Side-chain substitutions in a minibinder for dual specificity protein phosphatase 15

The target was dual specificity protein phosphatase 15, with this sequence: NSGFQLAEFAAQNSQVLLIRHHSNPTPLRKHQLRLLFQVLSRIRTVNKILPGLFLGNFIDAKDFDQLSRHNITHIVSIHESAQPYIPGIIYLRIALPDTPEANIKKHFKKCIHFIHSCRLHGGNCLVHCLAGISRSTTIVLAYVMAVTQMNWHDALEAVKAARPVANPNPGFRQQLEEYGGSRSVKKIHRRLERKYGASPFSDEEDIRTLLPPGKRHLVPRREGAPQTLVPKERGAKHTDPFLLRMKQTFSCLPGCLK

The starting binder was: GKEEVKEKILNEVARILAFVIAADDIGMSDDEKLEFLEKREKKLKELEKELDKIDDEEKEDYKGLIKYAMNIVSDLKKKFEKLKQ

Here is the predicted structure of the unmutated complex.
Amino acid sequence: NSGFQLAEFAAQNSQVLLIRHHSNPTPLRKHQLRLLFQVLSRIRTVNKILPGLFLGNFIDAKDFDQLSRHNITHIVSIHESAQPYIPGIIYLRIALPDTPEANIKKHFKKCIHFIHSCRLHGGNCLVHCLAGISRSTTIVLAYVMAVTQMNWHDALEAVKAARPVANPNPGFRQQLEEYGGSRSVKKIHRRLERKYGASPFSDEEDIRTLLPPGKRHLVPRREGAPQTLVPKERGAKHTDPFLLRMKQTFSCLPGCLK
Amino acid sequence: GKEEVKEKILNEVARILAFVIAADDIGMSDDEKLEFLEKREKKLKELEKELDKIDDEEKEDYKGLIKYAMNIVSDLKKKFEKLKQ
């Protein structure tokens, strides 16, 4: 019965795509419909990478129901064309093609600060490009590397666990390697701490929970915490994330009125 | 390995379908659209060759998905080539 519902969903979405061109493509068999469903589900899904950080495609960025469902307040858009602004959403727009030669690395710092500031203020940031595969993934990886100290390859494994289609082009992979192998990622990390204080997030743990148990060693561990190997139930703590972030953000400034 | 080839196929089909959904809204010229589609076509052909080298139960299912995506690319290329004329 669930297989019947899956086939109807895939066929309906295939028919929507047919409206966009003149041909009537060969009907897909049952097993092929399952593969198409996997593709369509990945396209239509906004994926959470960290609390306050989401990765998606161009359609997700225009889909009011998806934006409302995830309470998106900020959008980083990486593609060549401008789109109309949705009222109430704060945008960072980067005009950049998805080619190995495009310089995406020069945008890392501003994108990382935009994402981090959004999260600290209790917002939710969607990072997207056309398909949510290469450009937007690269920006998310640069952020994850800055807040977790993972290399790009290990960070990509975690992101792929959440969004299987994530796959930076070879030039972007090279730029991530250069970024991670230079002092640039450490400078950005220090600038975030200097400007905003120590991070109130458990990003290493949150990224680790994306990975299957056999791959969780890919995330560096913090020293001195004997129970860091025990999985945490974040919902069970019932801690207000916004109040925690505000408290930690401003605790380093005596007499600071917040 | 063979799971990597399967994932690459799903990614390319996803790029094509996202393009179909958003093509008029992304501000690409007809030449840029054709270039994008030609890249997808070339990559899918390369992946089909890699898939043919693999002995896998799902091979024919993935080949069917490639054929489905290639038909979409072919039709769109014809559409955008006509609009240039």

All structures and binding effects described here were predicted by calculation, and none was measured.

The first mutant, L10→R with D75→T, ranked worse than the start and gave no reliable pose. Binder L10 had lain against target V39 and R42, and D75 had hydrogen-bonded to target S23. An arginine beside R42 might be repelled, but either substitution could have been responsible.

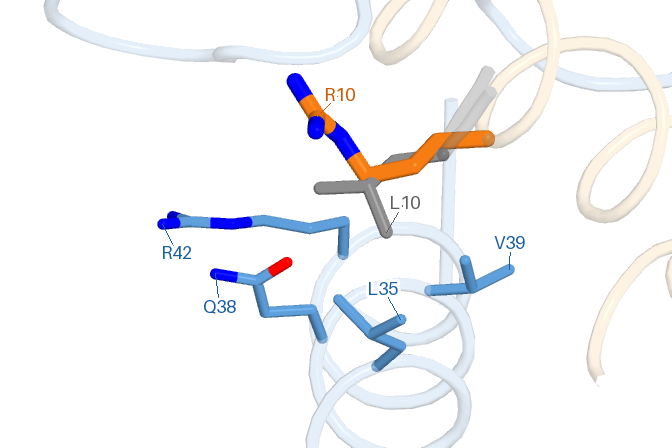
L10→R near target V39 and R42, with the old side chain gray, the new one orange and target residues blue. Each close-up shows one of several predicted models, with close polar atoms joined by dashes; a bond that most other predictions lack is treated as absent in the text.

L10→M with I21→V left the ranking about level, so the start remained the running best. Methionine kept target V39 and exchanged R42 for Q38, while valine still touched target I59. These conservative hydrophobic swaps seemed tolerable, although binder D25 lost its salt bridge to target K62.

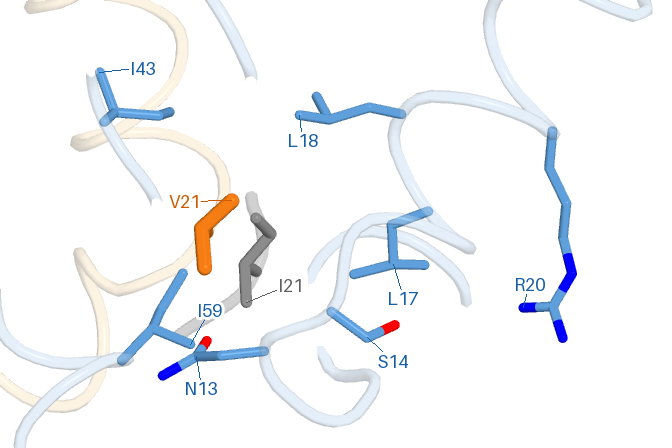
I21→V among target L17, I43 and I59.

V13→W with R15→V also made little difference and was not kept. Tryptophan reached target L36 as well as V39, and valine took over the arginine's packing on target I133. The pose shifted, and binder helix 3 gained polar contacts with target R29, H31 and Q32 while losing packing on P25 and L36, perhaps an even trade.

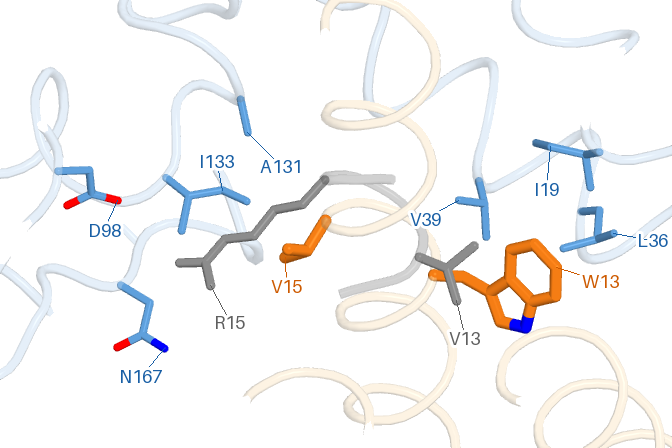
R15→V and V13→W with target L36, V39, D98 and I133.

A18→I with I21→E was favored by the calculation and became the running best. Where alanine had touched only target A131, isoleucine also reached I43, N57, I59 and L130, filling a largely hydrophobic hollow. Glutamate kept the contact with target I59 and added a salt bridge to R44. Both looked useful, though their contributions could not be separated.

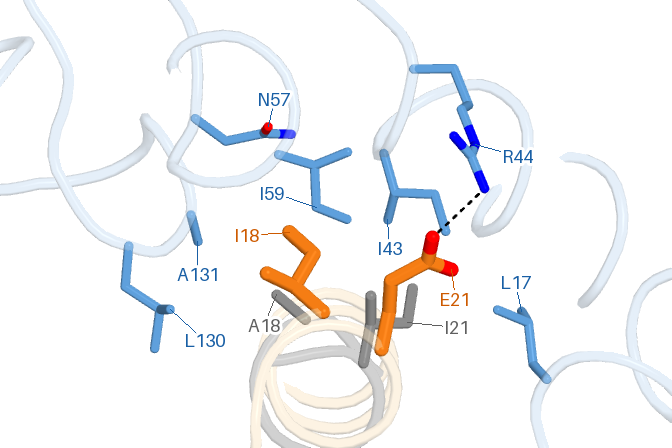
I21→E and A18→I with target I43, R44, I59, L130 and A131.

I26→F with D61→T ranked worse and was dropped. Phenylalanine extended from target L130 to F58 and H79, and threonine added target Q32 and L35 to the aspartate's contact with H31. Since both packed more widely, the contacts did not explain the decline.

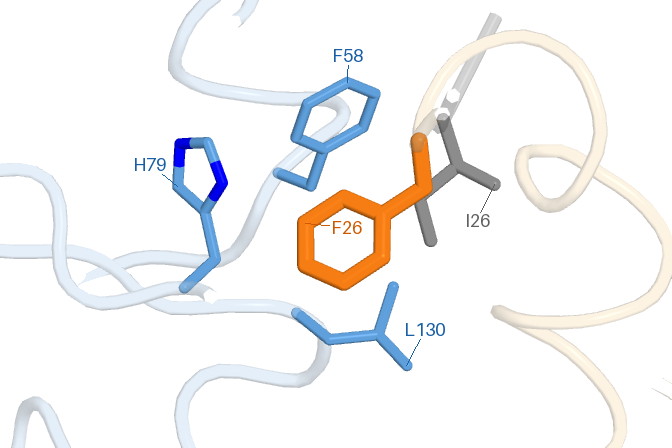
I26→F beside target F58, H79 and L130.

The calculation strongly disfavored I18→G with G64→N, and no dependable pose emerged. Glycine removed the side chain that had filled the hollow between target I43, I59 and L130, and it also tends to destabilize helices. That was the likelier cause, although asparagine might have crowded target L28 and Q32, which binder G64 had only grazed.

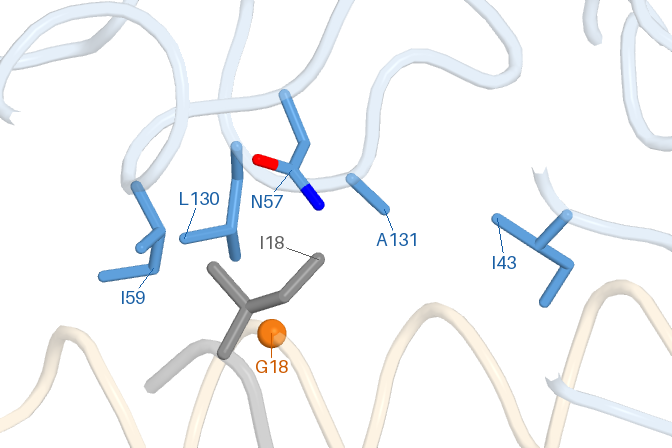
I18→G among target I43, N57, I59, L130 and A131.

A14→R with I26→L was predicted to boost binding and was carried forward. Alanine had scarcely reached the target, whereas arginine lay along target V39, R42 and V165 and hydrogen-bonded to the backbone of Q38, despite the like charge of R42. Leucine added target F58 to the existing L130 contact, and neighboring binder G27 gained a backbone hydrogen bond to target S81.

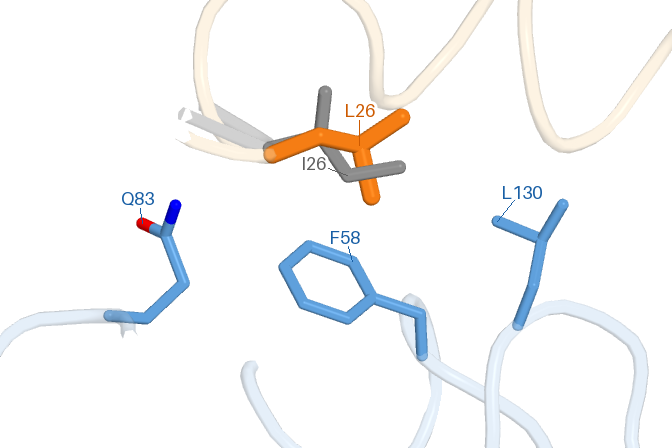
I26→L near target F58, Q83 and L130.

R14→A with L26→E ranked far below the running best, and the pose moved. Alanine gave up the arginine's hydrogen bond and nearly all its packing, while glutamate only brushed target F58 and L130. A carboxylate probably suited that nonpolar patch poorly, but the mutant had weakened both sites at once.

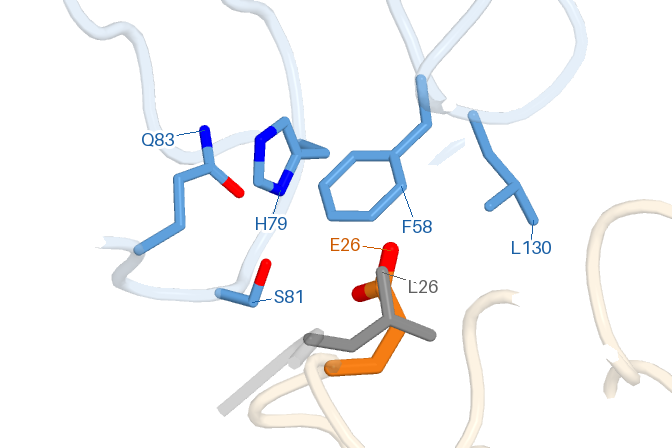
L26→E with target F58, H79, S81 and L130.

N11→Y with R15→K was predicted to diminish binding sharply. Tyrosine still met target I133 but lost the asparagine's hydrogen bond to the V165 backbone. Lysine, though still positive, kept neither the arginine's salt bridge to target D98 nor its packing on I133. Binder G27 also lost its bond to target S81.

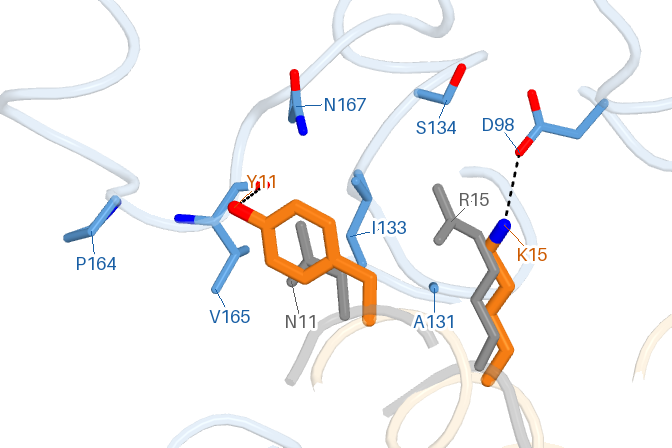
N11→Y and R15→K near target D98, I133 and V165.

R14→D with F36→L was likewise heavily disfavored. An acid might have been expected to complement target R42, but aspartate made only glancing contacts and lost the bond to Q38, suggesting that reach mattered more than charge here. On binder helix 2, leucine also largely gave up the phenylalanine's packing on target L130.

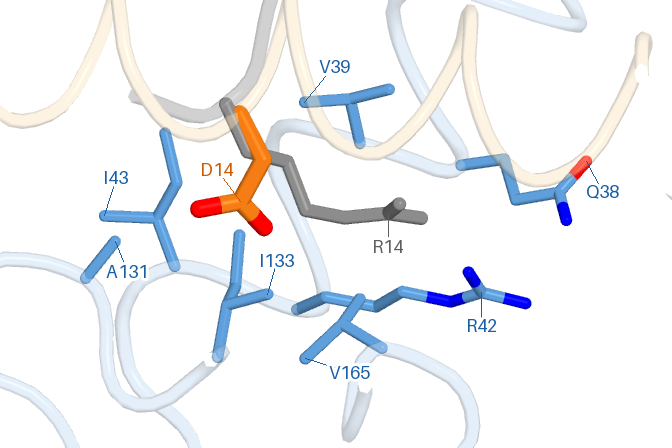
R14→D near target Q38, V39, R42 and V165.

V20→L with I72→L ranked about the same as the running best and was not adopted. Position 20 lost its packing and backbone hydrogen bond with target H21, position 72 loosened from target H22, and binder N71 lost its bond to target T26. These contacts apparently contributed little.

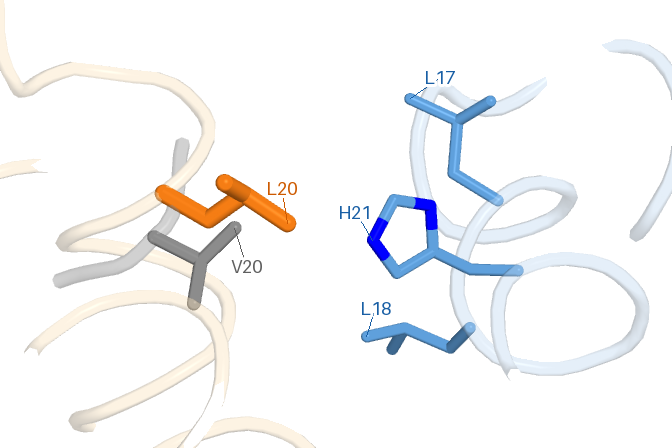
V20→L beside target L17, L18 and H21.

I18→Q with E21→I ranked much worse, with a shifted pose. Polar glutamine retained only target I43 from the hollow. Isoleucine gave up the salt bridges that glutamate had been making to target R20 and R44, and lay instead on target L17, I43 and V165. Earlier designs had accommodated I21, but alongside a nonpolar residue at 18.

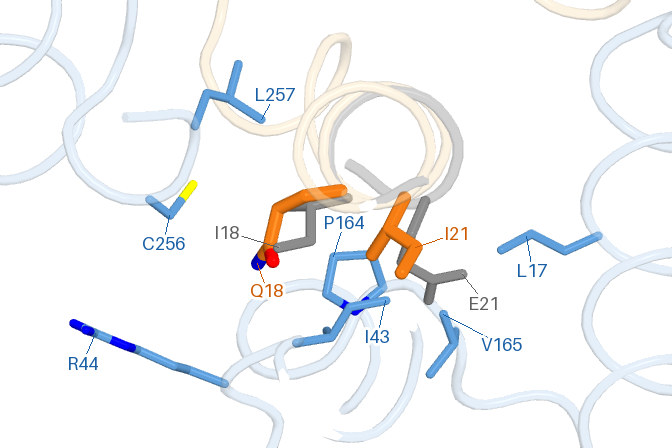
E21→I and I18→Q with target L17, I43, R44 and V165, the old binder superposed on the new pose.

For N11→E with G27→L, the calculation predicted a large loss of binding. Glutamate still packed on target I133 but hydrogen-bonded to N167 instead of the V165 backbone. Leucine kept the bond to target S81 and added packing on A82. The contacts did not clearly account for so large a drop, though the binder loop may have needed glycine's flexibility.

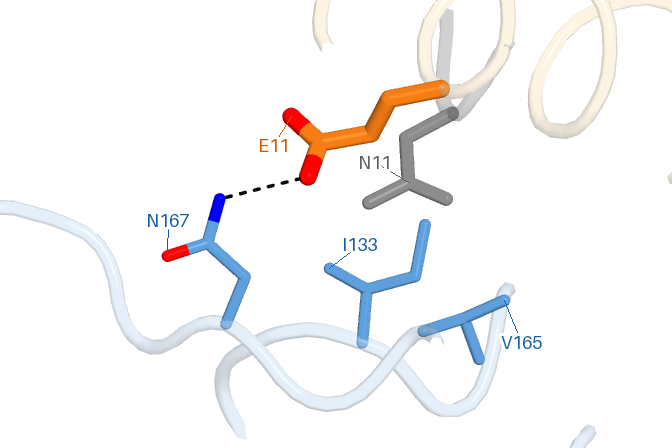
N11→E with target I133, V165 and N167.

E21→A with G64→R fell far down the ranking and could not be placed reliably on the target. Alanine could not pair with target R20 or R44, and arginine put bulk where glycine had sat close to target L28 and Q32. Both mutants replacing G64 had now lost a reliable pose, but each also altered a well-engaged position.

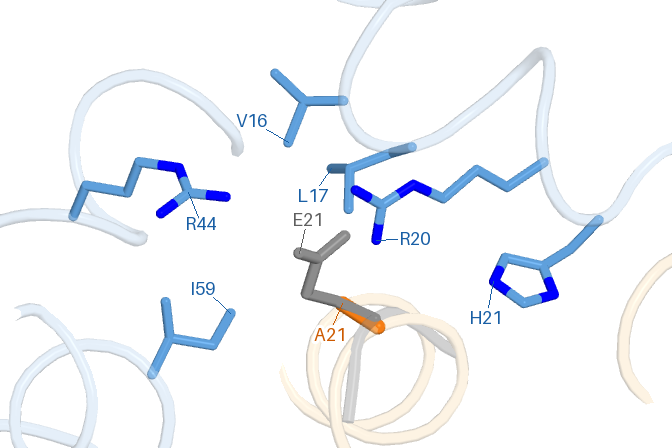
E21→A near target R20, R44 and I59, with the mutant superposed on the earlier design's pose.

G1→S with A22→M ranked better and took over as the running best. Position 1 made no lasting target contact either way, so methionine was the more plausible contributor: it extended the alanine's contact with target F58 to I59 and K62. Binder L26 gained a backbone hydrogen bond to target H79, while binder D25 lost its contacts with target F58 and K62, including the salt bridge.

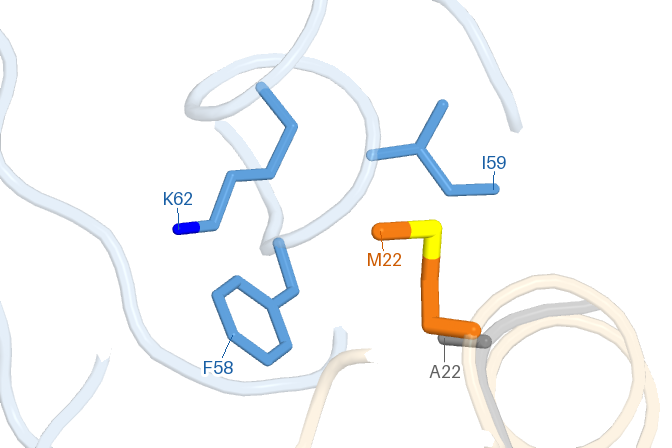
A22→M against target F58, I59 and K62.

L26→P with Y62→M was strongly disfavored. Proline, which distorts helices, lost all of the leucine's contacts with target F58, H79 and L130, and methionine only skimmed target L35, where tyrosine had packed. Binder N11, R14 and E21 also lost polar contacts, suggesting a disturbance along much of helix 1.

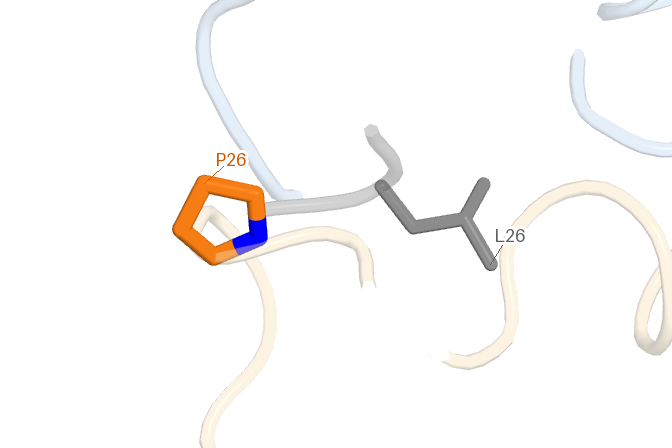
L26→P, with the old binder superposed on the new pose and no target residue near enough to draw.

R15→I with I72→L left predicted binding essentially unchanged and was not retained. Isoleucine preserved the packing on target I133 without the D98 salt bridge, position 72 lost its faint contact with target H22, and binder R14 lost its bond to target Q38. As with valine earlier, covering I133 seemed sufficient at position 15.

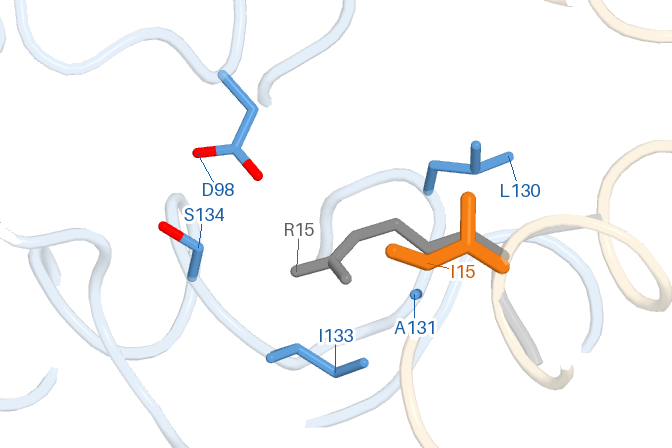
R15→I near target D98, A131 and I133.

The best design overall carried G1→S, A14→R, A18→I, I21→E, A22→M and I26→L. It ranked far better than the start and had a confidently predicted interface. Its sequence was: SKEEVKEKILNEVRRILIFVEMADDLGMSDDEKLEFLEKREKKLKELEKELDKIDDEEKEDYKGLIKYAMNIVSDLKKKFEKLKQ

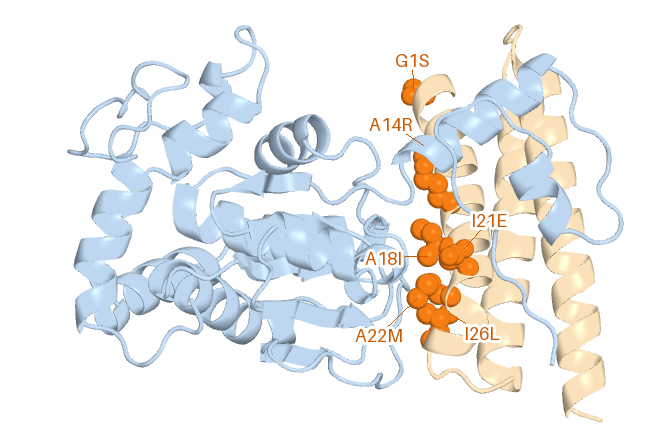
The final complex, with the target pale blue, the binder pale orange and side chains differing from the start as orange spheres.

Taken together, the predictions favored an interface carried mainly by binder helix 1, although paired substitutions left each individual preference an inference. They favored aliphatic side chains on the target's nonpolar surface: I18 between target I43, I59, L130 and A131, M22 on target F58 and I59, and L26 on target F58 and L130. Around these, they favored an acid at 21 for target R44, a long arginine at 14 reaching the target Q38 backbone, and asparagine at 11 for the target V165 backbone. Position 15 accepted arginine or a branched hydrophobic residue covering target I133, and positions 10 and 13 accepted other hydrophobic residues against target V39. Binder F36 on target L130, and Y62, L65 and Y68 on target L35, L36 and L28, supplied further packing.

The mutants to avoid, by the same predictions, included those with glycine or glutamine at 18, a short side chain at 14, arginine at 10, or glutamate, proline or phenylalanine at 26. The glycines at 27 and 64 were more safely left alone, and wider contact by itself did not guarantee a better ranking.